Researcher: The target is the chi subunit of DNA polymerase III from Betaproteobacteria. Its site is mostly helical, with adjoining loops.

Target sequence: MTEIAFHFNAPDKLAYACRLLRKAVASGAKVVVTGDETSLQTLDTLLWTFSALEFLPHCRADSPLEQRMVSPIVLAAQIDGNEALPHHQVLLNLSDAVMPGYERFERTIEVVTLDEQDRQNARQRWKHYADRGYAITRHDLKLRENA

Starting minibinder, 94 residues: SEPEELEPFISKDDIEFLSKLFNKNPKIAERIFKANIKAHLVRGKDEKEFKKAYEEVKEAVLEIFEIFIKAAKEKKKEKLLKILKKVYNIIKNQ

Modeller: The structures and binding effects we discuss are all predictions, and none is an experimental finding.

Researcher: What does H40Y do in the binder's third helix?

Modeller: It is predicted to be helpful. Both rings lie against target P57 and P72, and the larger tyrosine may cover these prolines better, although binder L41 leaves target V70. This candidate becomes the parent, the design that further mutations build on.

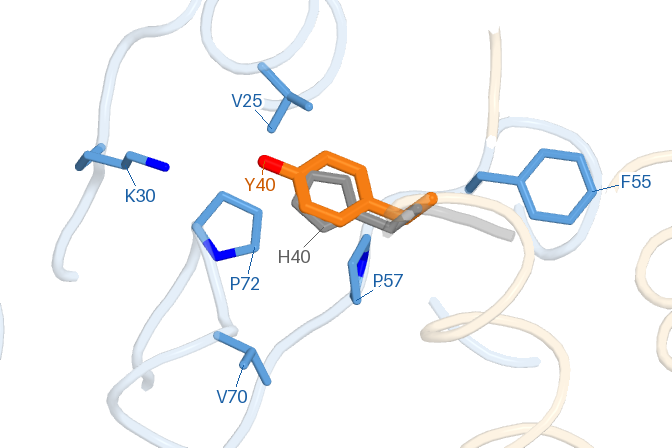
H40Y near target P57 and P72, with the old side chain gray, the new one orange and target residues blue. The close-ups each come from a single predicted structure, whose polar contacts are dashed; a bond that most other predictions lack is treated as absent in the text.

Researcher: And I32V, in the same helix?

Modeller: Predicted binding is weaker, so the parent stays. Valine still meets target W48, but with one carbon fewer it probably covers less of the indole ring.

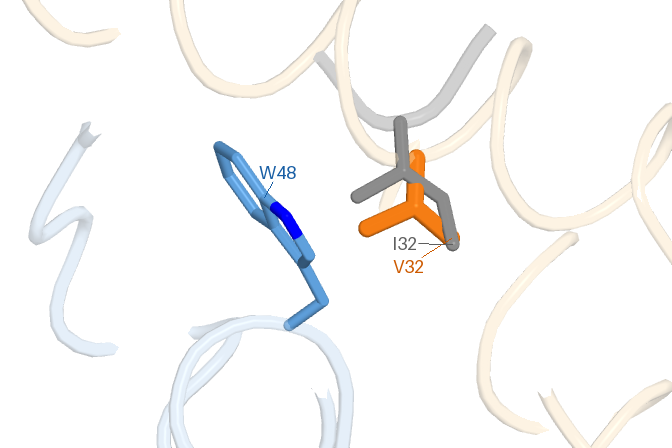
I32V beside target W48.

Researcher: What about S1M, at the binder's N terminus?

Modeller: It is predicted to be harmful. Neither residue touches the target steadily. Binder E16 loses contact with target T38, but nothing local explains the result.

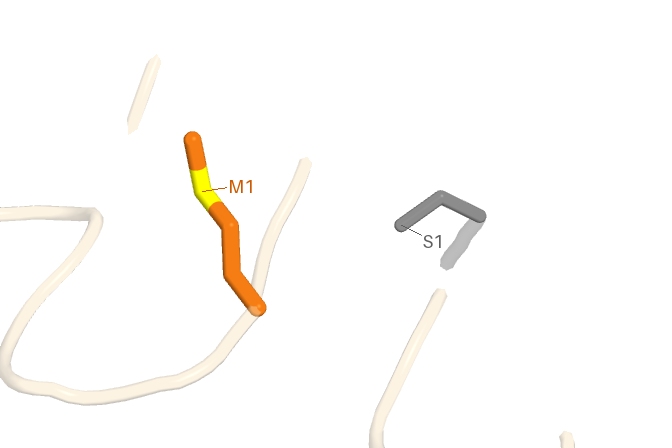
S1M, with the old binder overlaid on the new pose and no target residue close enough to draw.

Researcher: How does F65W fare in helix 4?

Modeller: Predicted binding weakens. Tryptophan keeps phenylalanine's contacts with target T49 and F50, but binder V87 comes away from target F50. The bulkier ring may disturb the packing around it.

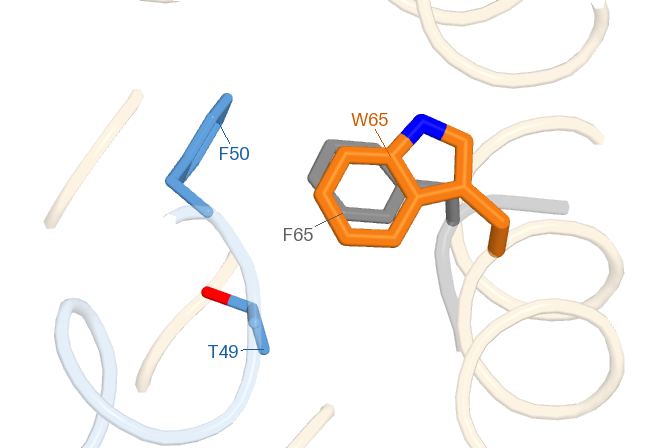
F65W beside target T49 and F50.

Researcher: And V87L, in helix 5?

Modeller: That is predicted to be harmful. Leucine, like valine, rests on target F50, while binder V57 loses target L53. Perhaps the longer side chain nudges the neighbouring helix.

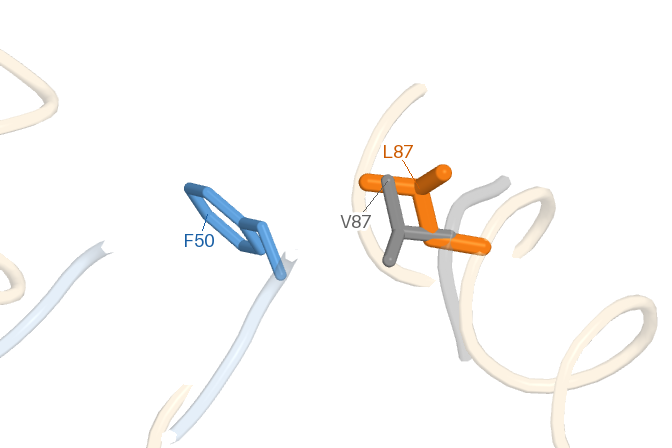
V87L beside target F50.

Researcher: What happens with F22Y, in helix 2?

Modeller: Predicted binding is weaker. Either ring sits against target T45, W48 and T49, so the contacts offer no clear cause. Partly burying the added hydroxyl could carry a cost.

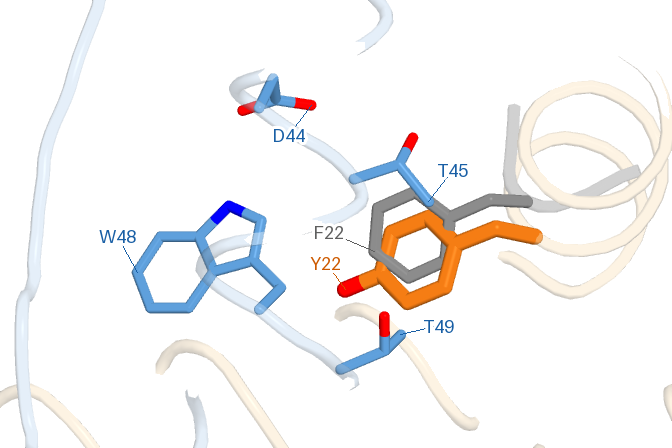
F22Y among target D44, T45, W48 and T49.

Researcher: And A39L, in helix 3?

Modeller: It is predicted to be very harmful. Both residues touch target F55, which binder N36, F50, Y54 and V57 also surround in the starting design. Leucine is probably too large for the space alanine fills.

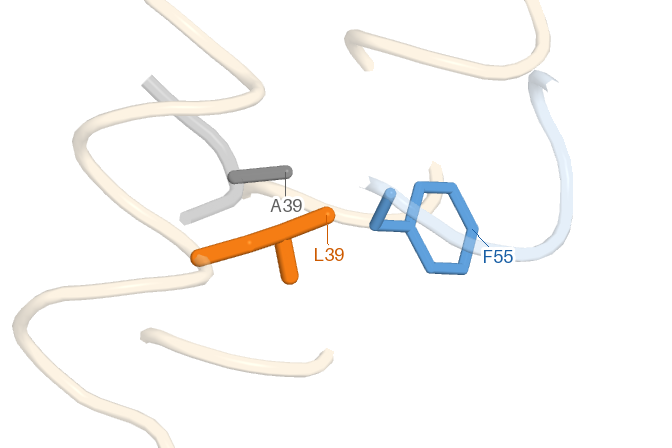
A39L beside target F55.

Researcher: What does F65L do?

Modeller: It weakens predicted binding. Phenylalanine reaches target T49 and F50, whereas leucine makes no lasting contact with the target. Being hydrophobic is apparently not enough without the ring's reach.

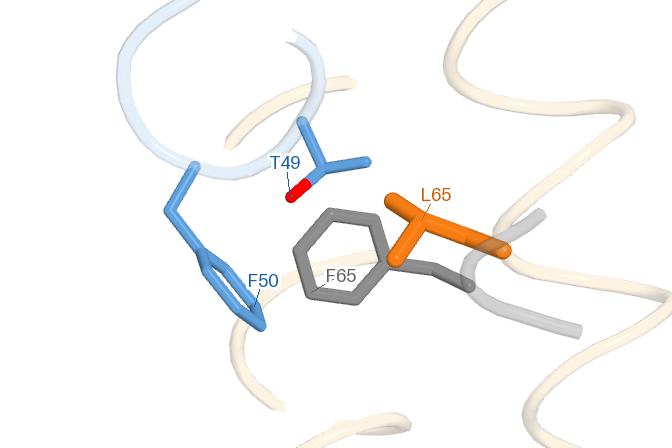
F65L with target T49 and F50.

Researcher: How about N36M, in helix 3?

Modeller: The mutation is predicted to be harmful. Asparagine lies against target W48 and F55 and hydrogen-bonds to the backbone of target A52. Methionine touches all three, plus target P57, but gives up that bond. The extra packing seems not to repay the loss.

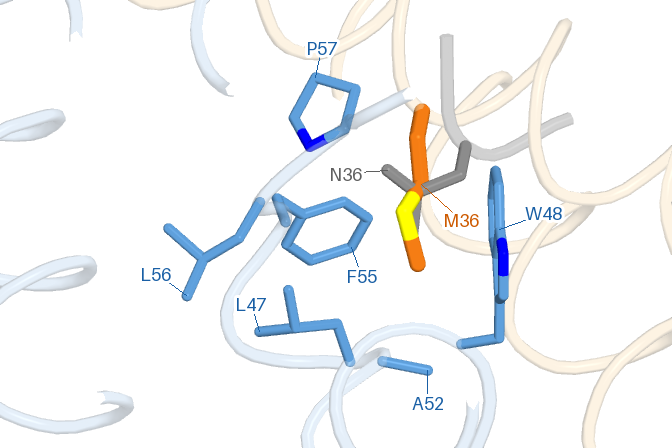
N36M among target W48, A52, F55 and P57.

Researcher: And V61R, in helix 4?

Modeller: Predicted binding is weaker. Valine nestles against target T49 and A52. Arginine instead hydrogen-bonds to the target backbone at T49 and S51 and touches target F55. The binder shifts, and its F22 loses target T45 and T49, suggesting that the long, charged side chain fits only at its neighbours' expense.

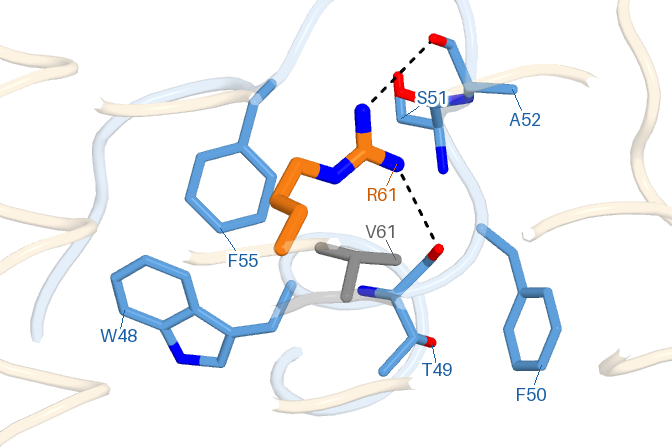
V61R near target T49, S51, A52 and F55.

Researcher: What comes of F65Q?

Modeller: It is predicted to be harmful. Glutamine trades the ring's packing against target T49 and F50 for a hydrogen bond to the backbone of that threonine, apparently a poor exchange.

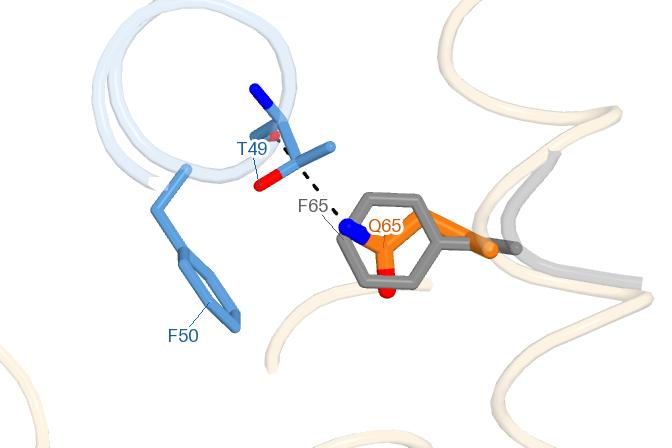
F65Q with target T49 and F50.

Researcher: And I37V, in helix 3?

Modeller: It is predicted to be harmless, with no real gain, so the parent keeps isoleucine. Valine preserves the contacts with target P57 and V70, so the extra carbon seems dispensable. Binder E16 loses target T38 here too, which makes that loss a doubtful explanation for other candidates' results.

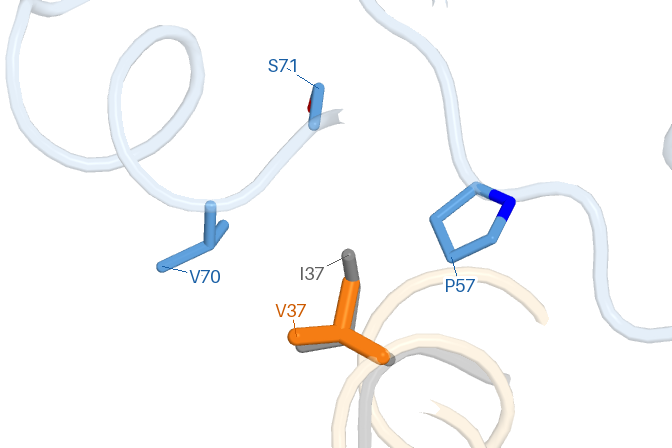
I37V near target P57, V70 and S71.

Researcher: What about F22D?

Modeller: Predicted binding is much weaker. Aspartate hydrogen-bonds to target T45 and W48, but loses target T49 and puts a negative charge close to target D44. Repulsion and the missing aromatic surface probably both contribute.

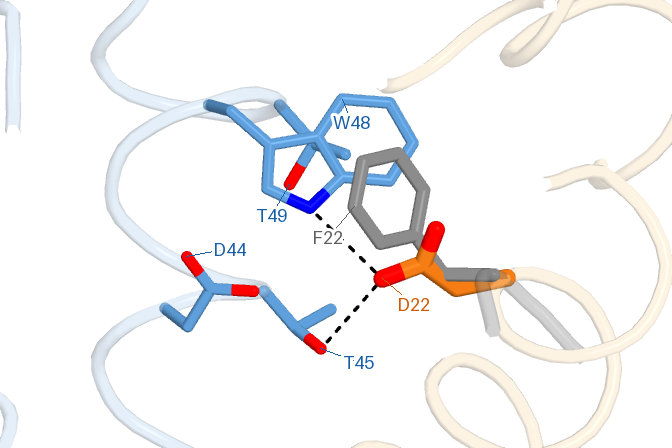
F22D among target D44, T45, W48 and T49.

Researcher: How does F65Y compare with the parent?

Modeller: Its predicted binding is weaker. Tyrosine touches target T49 and hydrogen-bonds to its backbone, but loses target F50, while binder F22 loses target T45 and T49. Taken with tryptophan, leucine and glutamine, this suggests that the position suits a nonpolar ring of just phenylalanine's size.

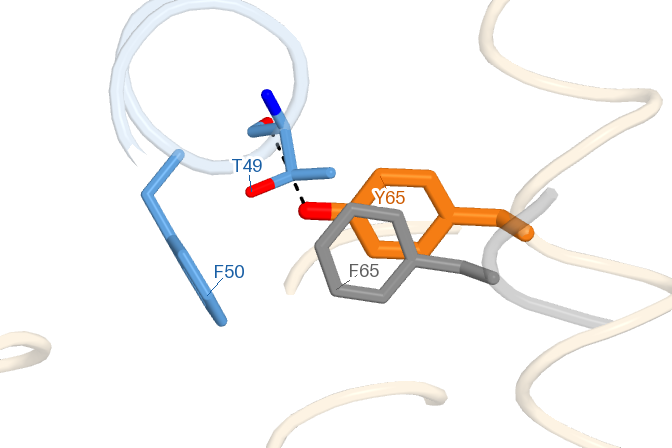
F65Y with target T49 and F50.

Researcher: And R43I, in the loop after helix 3?

Modeller: It is predicted to be harmful. Arginine only grazes target E54 and F55, and isoleucine holds no steady contact. Losing a positive charge near that glutamate may matter, though the contact evidence is thin.

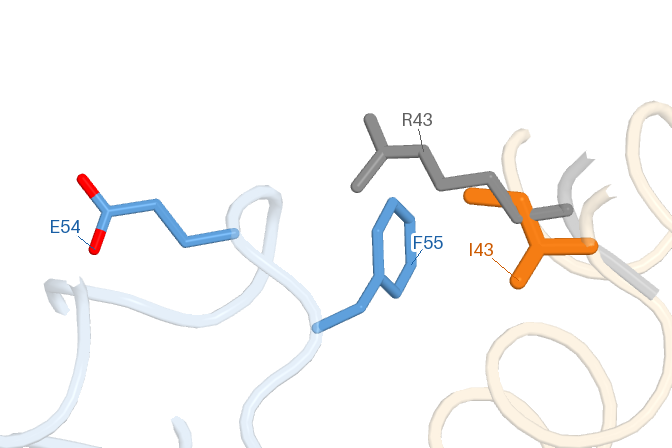
R43I with target E54 and F55.

Researcher: What does A39D do?

Modeller: Predicted binding is weaker. Aspartate still touches target F55, but binder F50 no longer does, and binder N36 loses its hydrogen bond to the backbone of target A52. As with leucine, outgrowing alanine seems to disturb this cluster, here with a charge to accommodate as well.

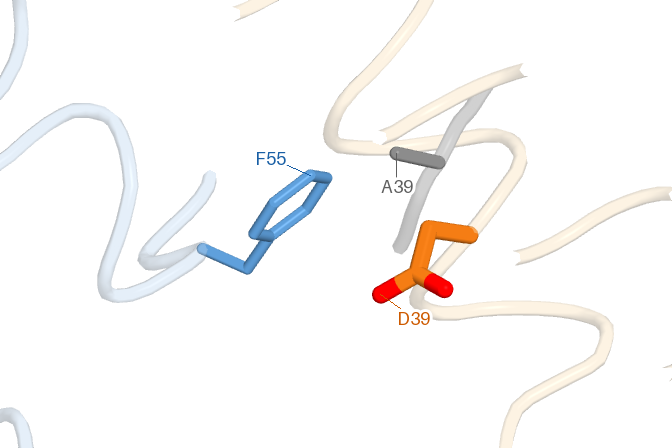
A39D beside target F55.

Researcher: And E7I, in helix 1?

Modeller: Predicted binding is much stronger, and this candidate becomes the parent. Glutamate merely brushes target C18, whereas isoleucine settles against target A15, L46 and F50, a nonpolar patch that probably suits it far better than a charge. Nearby, binder P3 gains target F50, and binder E4 forms a salt bridge with target R22, though it also approaches the like-charged target E54.

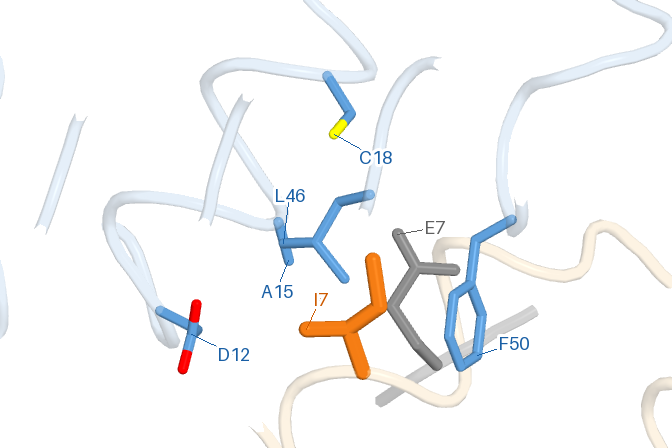
E7I near target A15, C18, L46 and F50.

Researcher: What about F33K, in helix 3?

Modeller: It is predicted to be helpful and is carried forward. Lysine leans on target W48 just as phenylalanine does, so the contacts leave the gain unexplained. Possibly its carbon chain supplies enough packing while its charged tip is more comfortable in water.

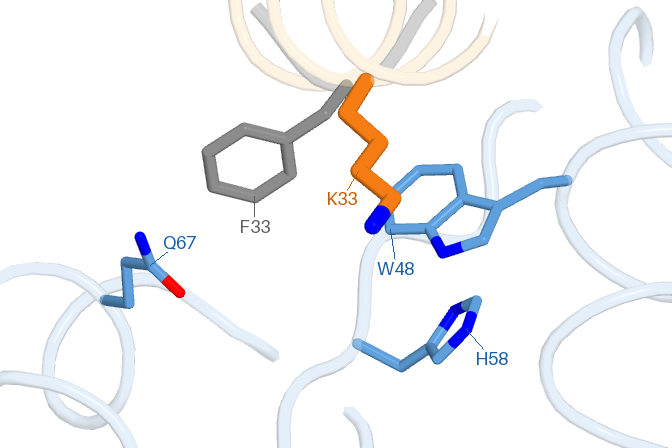
F33K near target W48, H58 and Q67.

Researcher: Which design comes out best overall?

Modeller: The one with E7I+F33K+H40Y, whose predicted binding is much stronger than the starting design's and whose interface is modelled with confidence.

Its sequence: SEPEELIPFISKDDIEFLSKLFNKNPKIAERIKKANIKAYLVRGKDEKEFKKAYEEVKEAVLEIFEIFIKAAKEKKKEKLLKILKKVYNIIKNQ

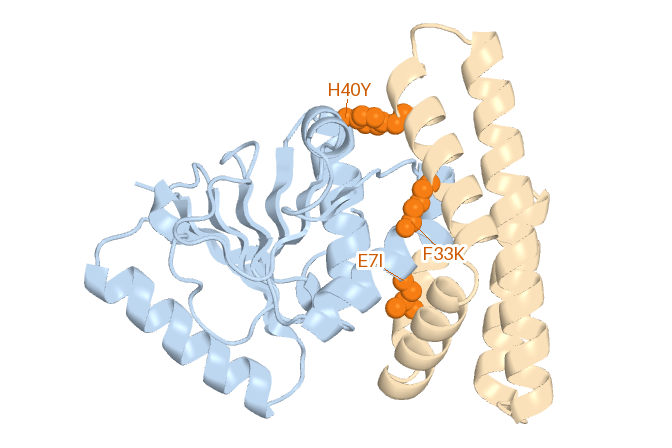
The whole final complex, with the target pale blue, the binder pale orange and the side chains of E7I+F33K+H40Y as orange spheres.

Researcher: So what does this target want from a binder?

Modeller: The predictions favor closely fitted, largely nonpolar packing around target W48, F50 and F55. On the binder, that means isoleucine at 7 for the patch of target A15, L46 and F50, phenylalanine at 22 and 65 around target T49, and tyrosine at 40 over target P57 and P72. They also favor keeping binder I32, V61 and V87 at their present sizes, and a small alanine at 39. Polar residues have particular places: binder N36 bonding to the target backbone, K33 beside target W48, and R43 near target E54.

They disfavor bulk or negative charge at binder position 39, an acidic side chain near target D44, and giving up fitted packing for new hydrogen bonds at binder positions 22, 61 or 65.